Q: The target is a DUF4412 domain-containing protein from Flavobacteriaceae, or possibly one domain of it. Its sequence is: MTKLVFYSMMFMPILLFTNSKEMGNNKAIFVDTDKIIQQNVSYQLPNENVLYQLKMKNGKQVTICMDKKEQYVVYRYGSKSKIELEYPAEKDASSFKKFEYSEYERGGGVQNAAMSLYYLAFTNKGIKYVVYDTYFSESDEANVGIMVLDESKNKETILKGLEKSTKGSLTKLKGKVKEGDELYD

The starting design is a 66-residue minibinder: MDEARRLLEALKARYGGNPAFQKAEEIVERQFAIAARLRDPEERAAHEQFIIHILKFFYTFHLPGQ

In silico complex, binder last:
């Protein structure tokens, strides 16, 4: 019974990601005061700082939080009223070993081309999650969101975020978690 | 520049008629021309990595199969 409950929680984000991929981009354009206030919900505990926050086009959000004494790091995803995934479960130093951070940066200087690519990845029971925050100046394009990679089914799902909703930076994880590989197909 | 050229050719074989690939190719060919004028091997190697990242960026976000 305990294993079945734990297993259920661990797969829930995949089902939500898959089902919500098709939805929501047009309704996120409208902004009012209540939505702005609600978009600042961070899931943080009183002892935590929010390192990165991103609102998804499906109306859910991602936060990356760290203990103020830097004793752990945690990823949270969910609706405004409910955390649907909290990873890892352990709020201790082992949490830093659960993530991989990778980046590529090139400042504008050759014909004004600049690029920034930031990725934070973890794997939960064979499912790889990649928070991505990227920009390329030549195409004037920013992409933010979550990639969900189910290796057992060779399936990739991209959940797009709202580029102007980000707070903080994935770069705050540099040097605190292990260096990861860049995403490739 | 061999790695970057191989990646461009592989993408061209799959996506050569795709407008997003054609835009990526246009950008990357300008970067190859810049790299050809660089005399420092470390600068050329860094420029090759930039070209590779441009191609991967377009593959990830603009080309079919993502």
């Amino acid at each position: 019974m305990t294993k079945l409950v734990f297993y259920s929680m661990m797969f829930m984000p995949i089902l939500l990601f898959t089902n919500s991929k098709e939805m929501g981009n047009n309704k996120a354009i409208f902004v009012d005061t209540d939505k702005i206030i609600q978009q600042n919900v961070s899931y943080q505990l009183p002892n935590e700082n929010v390192l990165y926050q991103l609102k998804m086009k499906n109306g859910k959000q991602v936060t990356i939080c760290m203990d103020k004494k830097e004793q752990y790091v945690v990823y949270r995803y969910g609706s405004k009223s409910k955390i649907e995934l909290e990873y890892p479960a352990e709020k201790d130093a082992s949490s830093f070993k659960k993530f991989e951070y990778s980046e590529y940066e090139r400042g504008g200087g050759v014909q004004n081309a600049a690029m920034s690519l930031y990725y934070l990845a973890f794997t939960n029971k064979g499912i790889k999650y990649v928070v991505y925050d990227t920009y390329f100046s030549e195409s004037d394009e920013a992409n933010v969101g979550i990639m969900v990679l189910d290796e057992s089914k060779n399936k990739e799902t991209i959940l797009k975020g709202l580029e102007k909703s980000t707070k903080g930076s994935l770069t705050k994880l540099k040097g605190k978690v292990k260096e990861g590989d860049e995403l490739y197909d | 520049m061999d790695e970057a050229r191989r990646l461009l050719e592989a993408l061209k074989a799959r996506y050569g008629g795709n407008p997003a690939f054609q835009k990526a190719e246009e950008i990357v060919e300008r970067q190859f021309a810049i790299a050809a004028r660089l005399r420092d091997p470390e600068e050329r190697a860094a420029h090759e990595q930039f070209i590779i990242h441009i191609l991967k960026f377009f593959y990830t976000f603009h080309l079919p199969g993502q």

What site does it cover?

A: A face made mostly of strands, with aromatic and aliphatic side chains among polar and charged ones. The binder lays helix 3 across it, with helix 2 alongside. All structures and changes in binding here come from computation rather than experiment.

Q: Call the best design so far the parent. The first round makes the binder replacements R30->N/I54->Q. R30 in helix 2 forms a salt bridge with target E138, and I54 in helix 3 rests against target F136. Suppose I claim the variant binds better than the parent. Agree or disagree?

A: Disagree; it is predicted to bind far worse, with no reliable placement on the target, so the parent stays. Losing a charge pair and putting an amide against an aromatic ring could both contribute.

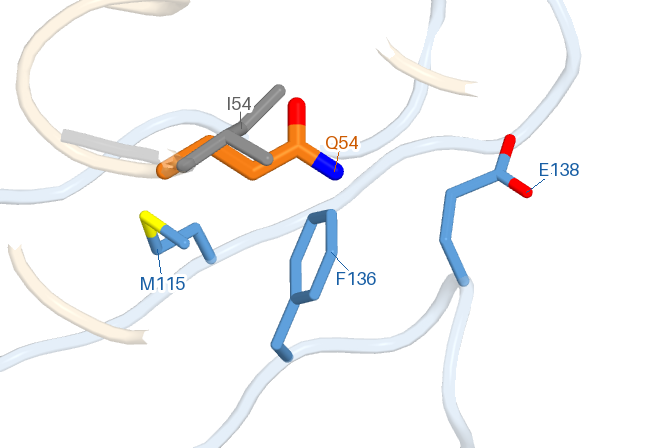
I54->Q is overlaid on the parent's pose near target M115, F136 and E138, with the old side chain gray, the new one orange and target residues blue. Dashes in these pictures mark polar contacts in a single prediction; the text goes by what most predictions agree on, which may be fewer bonds.

Q: In helix 3, H47 hydrogen-bonds to target R106, and I54 touches target F136. Does H47->G/I54->K leave affinity intact?

A: No, predicted affinity drops sharply, and neither replacement is kept. No convincing bound arrangement emerges. Glycine may loosen the helix, while lysine brings a charge to a greasy contact. Both polar replacements of I54 accompany large losses, suggesting it needs to be hydrophobic, though neither is tested alone.

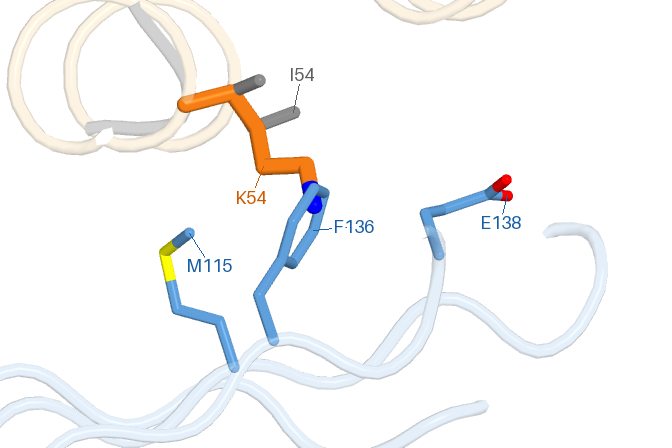
I54->K is overlaid on the parent's pose beside target M115, F136 and E138.

Q: Next is Y15->F/H53->L. Y15 in helix 1 has no lasting target contact. H53 in helix 3 lies against target Y104, L117 and E182, hydrogen-bonding to the last. What's the effect on binding?

A: Positive, by prediction, and this becomes the parent. L53 nestles among target Y104, L117 and L183, while F15 still makes no steady contact. The E182 bond goes, as do H47's bond to target R106 and K56's packing against target Y184. Leucine probably suits this nonpolar patch well enough to compensate, although F15 may contribute indirectly.

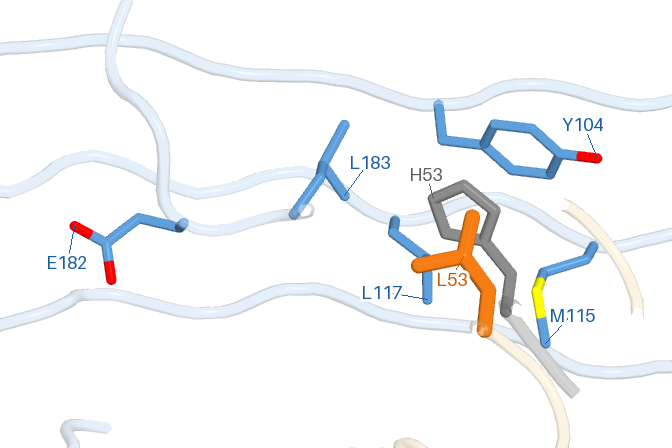
H53->L is shown with target Y104, M115, L117, E182 and L183.

Q: Neither A46 in helix 3 nor P64 in the following loop touches the target consistently. Does A46->E/P64->K bring about stronger binding than the parent's?

A: Yes, stronger binding is predicted, and both carry forward. K64 lies against target E156 and forms a salt bridge with it; E46 has no steady partner in this model. The added charge pair is a plausible reason, though the two replacements aren't separated.

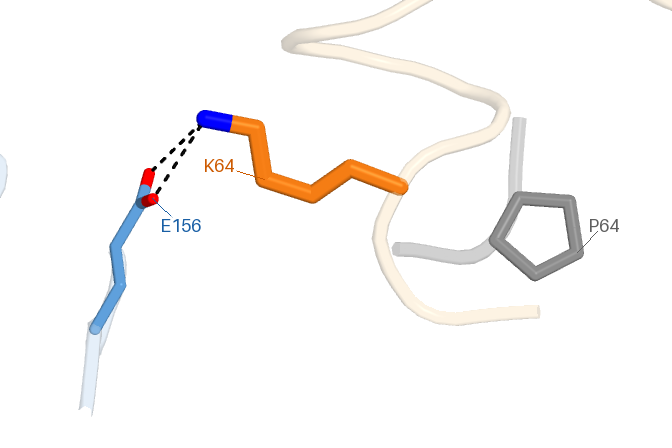
P64->K is shown with target E156.

Q: In helix 3, L53 contacts target Y104, L117 and L183, and F57 contacts target M115, F136 and E141. Which label fits L53->M/F57->I: beneficial, detrimental or neutral?

A: Detrimental in the prediction, so the parent stands. M53 keeps leucine's partners and adds target M115, but I57 trades all the ring's partners for target L117. The shorter, branched isoleucine may fill this space poorly, and flexible methionine may cost more to hold still.

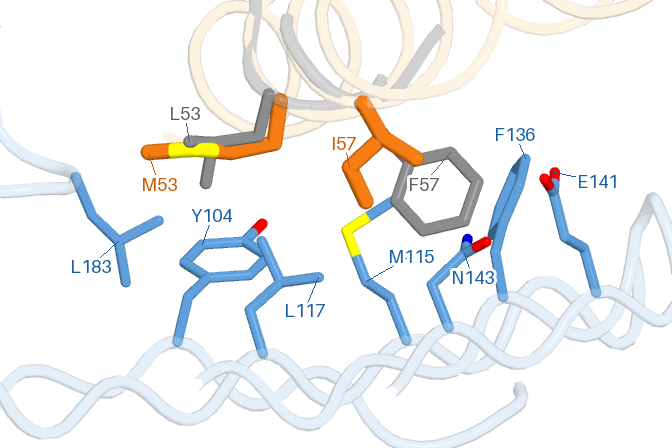
L53->M/F57->I is shown among target Y104, M115, L117, F136, E141 and L183.

Q: I34 in helix 2 only grazes target Q111, and H47 now just brushes target R106. The claim is that I34->N/H47->Q makes a better binder. Agree or disagree?

A: Disagree; computed binding is about equal, and the parent is unchanged. N34 remains at the fringe of target Q111, while Q47 hydrogen-bonds to target R106. Such a bond may gain little because both partners could otherwise bond to water.

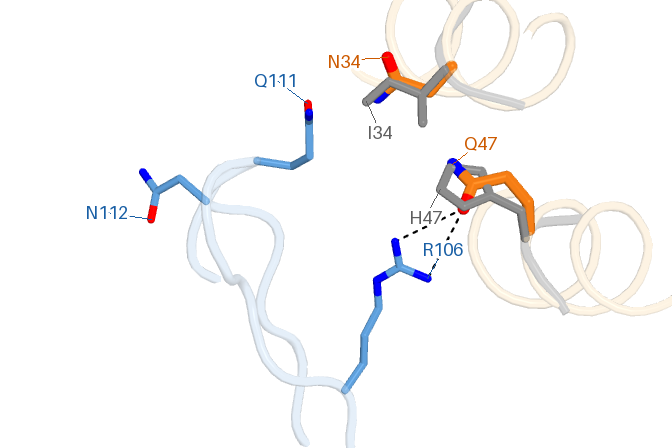
I34->N/H47->Q is shown with target R106, Q111 and N112.

Q: F57 sits against target M115, F136 and E141. H62, late in helix 3, touches and hydrogen-bonds to that same E141. Does affinity survive F57->K/H62->N?

A: Yes, predicted affinity is roughly intact, though the variant isn't adopted. K57 lies along target L117, hydrogen-bonds to target Y119 and the backbone of L183 and Y184, and pairs with target D185. N62 keeps the E141 bond. Elsewhere, binder Q31 bonds to target E138, L53 meets target M115, and K56 meets target D185, while F61 leaves target T134. New polar contacts seem to offset the lost ring packing.

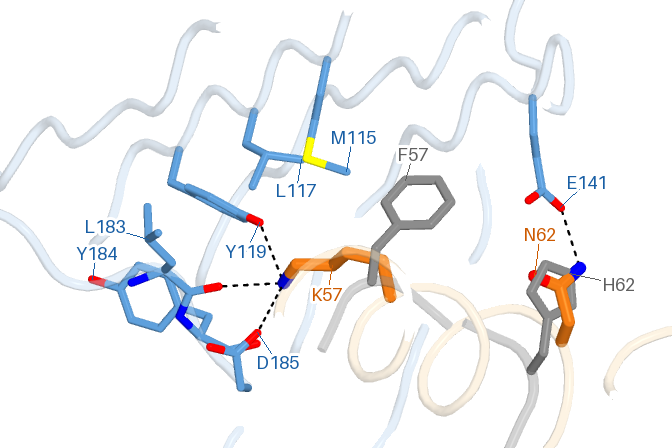
F57->K/H62->N is shown with target L117, Y119, E141, L183, Y184 and D185.

Q: In the parent's helix 3, K56 skims target L183, Y184 and D185, while F61 presses on target Y132, T134 and N143. What does K56->E/F61->K do to binding?

A: Negative, and heavily so in the prediction, which finds no dependable binding position. Both are discarded. Lysine probably cannot replace the ring's broad contact, and glutamate may be repelled by target D185.

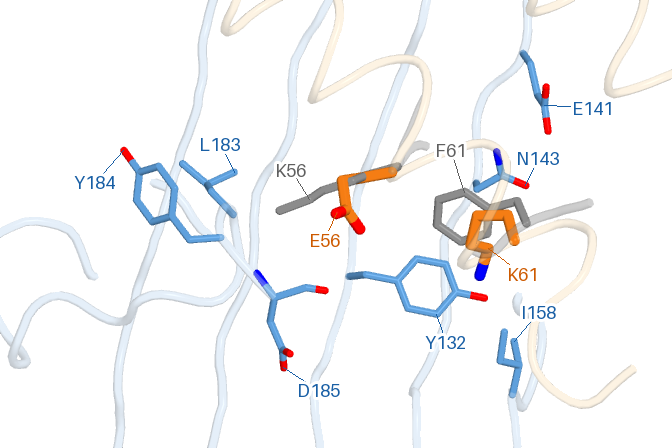
K56->E/F61->K is overlaid on the parent's pose near target Y132, N143, L183, Y184 and D185.

Q: F50 in helix 3 is surrounded by target Y104, R106, A113, M115 and F136. F61 still meets target Y132, T134 and N143. Does F50->H/F61->M strengthen binding?

A: No, modelled binding weakens greatly, and the parent remains. The binder shifts, and its K23 leaves target S139. H50 touches target Y104, R106 and M115 and hydrogen-bonds to Y104 and the backbone of N112 and A113, but loses F136. M61 retains target Y132 and N143. The new bonds apparently cannot make up for the two phenyl rings.

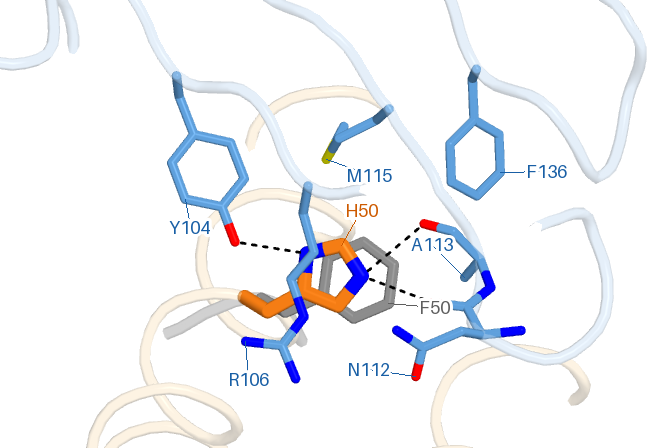
F50->H is shown with target Y104, R106, N112, A113, M115 and F136.

Q: Q49 in helix 3 hardly reaches target Y184, and F57 lies against target M115, F136 and E141. Is Q49->L/F57->Q beneficial, detrimental or neutral?

A: Beneficial, as predicted binding improves, and this is the new parent. L49 settles against target Y104. Q57 contacts target L117 and T134 and hydrogen-bonds to Y119 and T134. Binder E46 gains a bond to target Y104, while F61 loses target T134. An amide likely suits the two hydroxyls near position 57, and leucine adds nonpolar contact, so either or both may help.

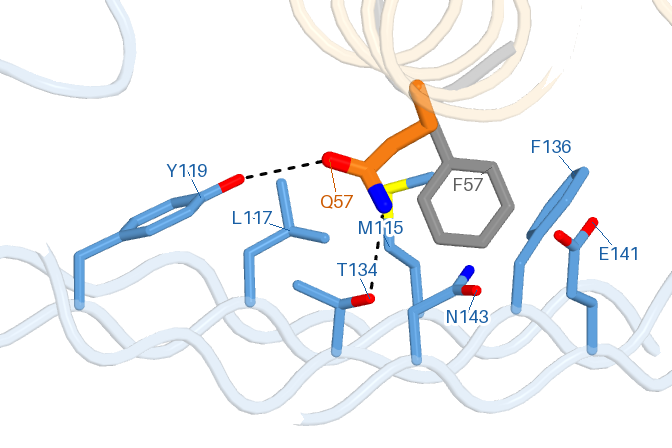
F57->Q is shown with target M115, L117, Y119, T134 and F136.

Q: Take Q57->M/K64->V. Q57 has those bonds to target Y119 and T134, and K64 has its salt bridge to target E156. I claim the variant beats the parent. Agree or disagree?

A: Disagree; it is expected to bind far worse and is dropped. M57 lies against target F136, V64 scarcely reaches target E156, and the binder moves, with F50 losing target Y104. Neither new side chain can reproduce the polar links, which may help hold the helix in register.

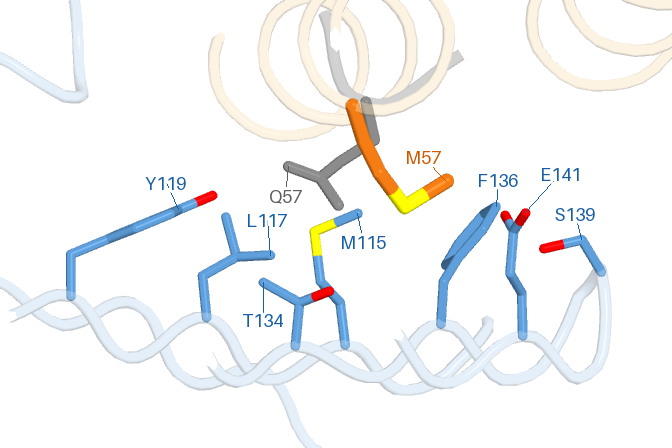
Q57->M is shown with target M115, L117, Y119, T134 and F136.

Q: F50 occupies its pocket of target Y104, R106, A113, M115 and F136, and K56 now hydrogen-bonds to the backbone of target L183. Does F50->M/K56->N preserve affinity?

A: No, predicted affinity falls steeply, so the parent stays. There is no trustworthy complex to inspect. Methionine may lack the flat bulk this pocket needs, and asparagine may be too short to reach the target backbone.

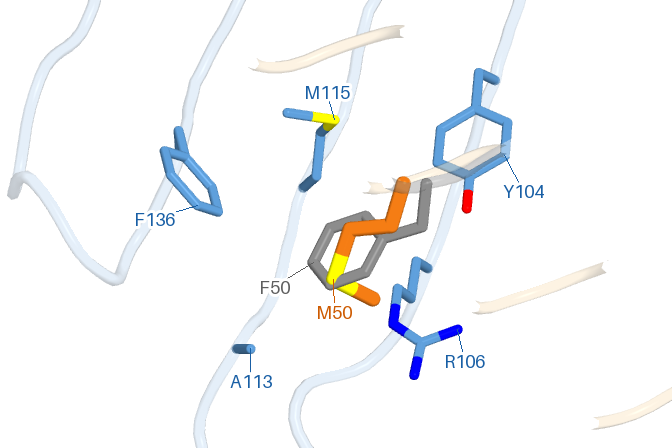
F50->M is overlaid on the parent's pose among target Y104, R106, A113, M115 and F136.

Q: I34 lightly touches target Q111, and L53 sits among target Y104, L117 and L183. What verdict describes the effect of I34->V/L53->Q?

A: Negative, according to the prediction, and neither is kept. V34 has no stable contact. Q53 touches target Y104, M115 and L117 and bonds to the backbone of L183, while binder E46 loses its bond to target Y104. As with histidine, a hydrogen bond at 53 seems a poor substitute for leucine's fit, though V34 may share the cost.

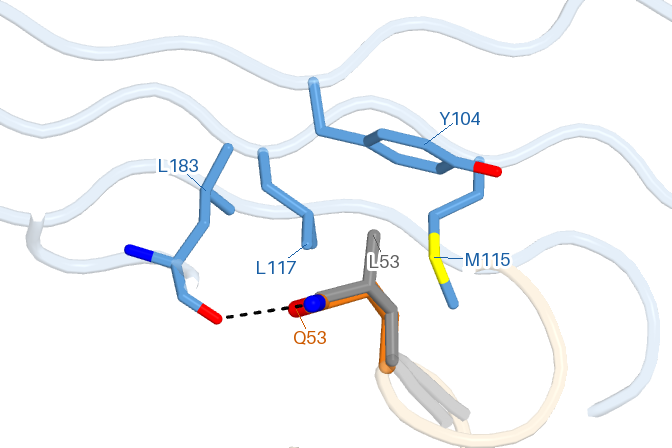
L53->Q is shown with target Y104, M115, L117 and L183.

Q: With I34 again at the edge of target Q111, and H62 hydrogen-bonded to target E141, does I34->V/H62->F give stronger binding?

A: No, computed binding weakens, and the parent holds. V34 grazes target Q111 and N112. F62 touches target E141 without the bond, and binder F58 gains contact with target S139. The carboxylate probably prefers a donor such as histidine or asparagine, but valine's part remains unresolved.

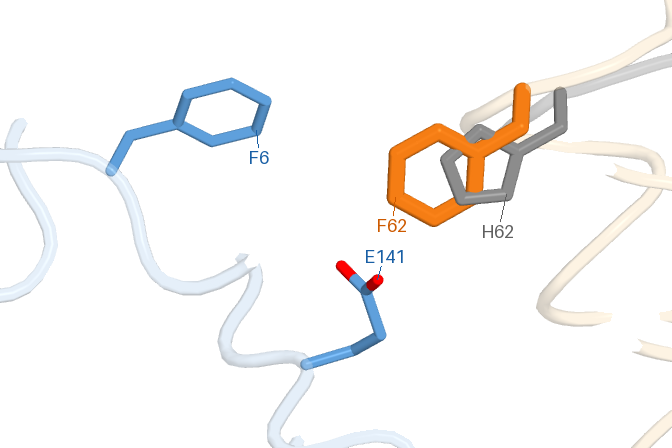
H62->F is shown with target F6 and E141.

Q: L49 leans on target Y104, and F61 on target Y132 and N143. How would you label L49->G/F61->H: beneficial, detrimental or neutral?

A: Detrimental, by a wide predicted margin, and it is set aside. The binder's placement becomes uncertain. Glycine removes a packing side chain and may destabilize helix 3, while histidine is probably too polar or small to stand in for phenylalanine.

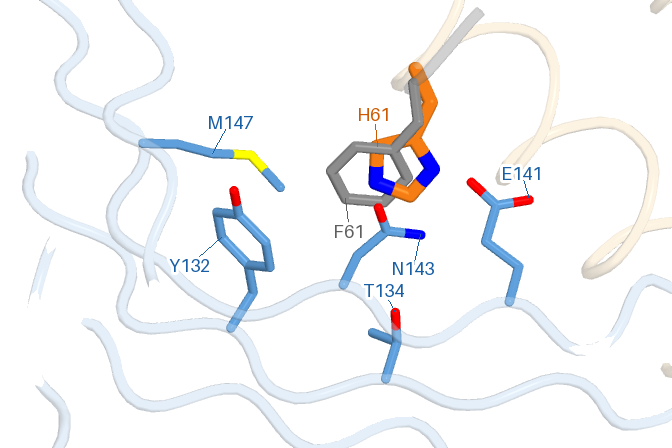
F61->H is overlaid on the parent's pose near target Y132, T134, E141, N143 and M147.

Q: In helix 2, K23 touches target S139, and R30 pairs with target E138. The claim is that K23->R/R30->Q binds better than the parent. Agree or disagree?

A: Disagree; the prediction is about equal, so the parent is retained. R23 has no persistent contact, and Q30 only brushes target E138. The salt bridge appears dispensable, which hints that I54->Q is the costlier replacement in the first round.

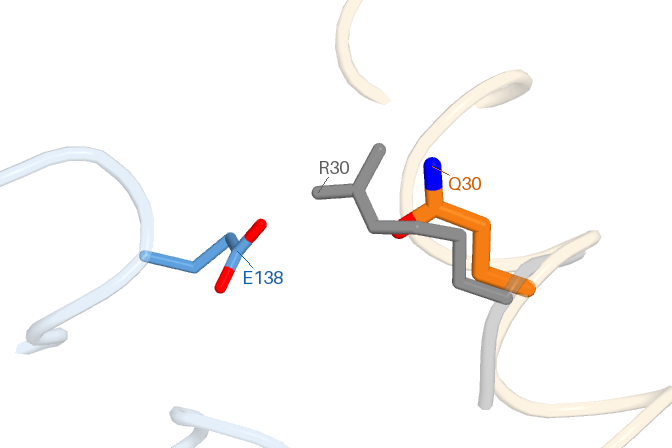
R30->Q is shown with target E138.

Q: Which design is best overall?

A: The one carrying Y15->F/A46->E/Q49->L/H53->L/F57->Q/P64->K. It is predicted to bind far better than the start, with a confidently modelled interface in which E46 also forms a salt bridge with target R106. Its sequence is: MDEARRLLEALKARFGGNPAFQKAEEIVERQFAIAARLRDPEERAEHELFIILILKQFYTFHLKGQ

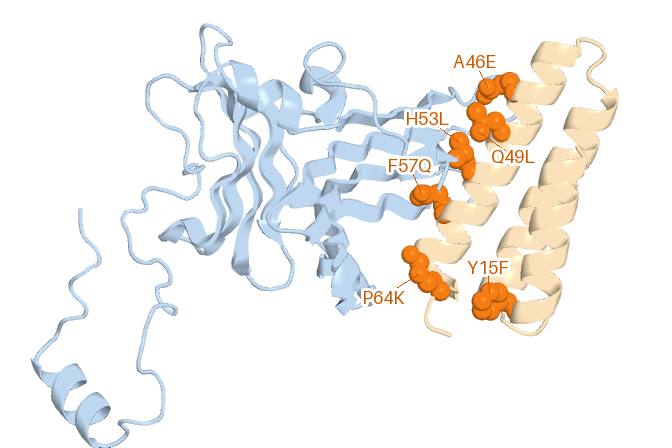
The whole final complex is shown with the target pale blue, the binder pale orange and side chains that differ from the start as orange spheres.

Q: What does this target want from a binder?

A: The predictions favor a hydrophobic face on helix 3: F50 in the pocket around target Y104, M115 and F136, I54 against target F136, and F61 against target Y132 and N143. Leucines suit 49 and 53, beside target Y104. They also favor well-placed polar groups: glutamine at 57 for target Y119 and T134, a hydrogen-bond donor at 62 for target E141, and lysine at 64 for target E156. Binder positions 23, 30 and 47 look more tolerant.

Because replacements come in pairs, each preference is an inference. Still, the predictions argue against giving up the phenylalanines at 50 and 61, making 53 or 54 polar, making 57, 62 or 64 purely hydrophobic, and putting glycine into helix 3.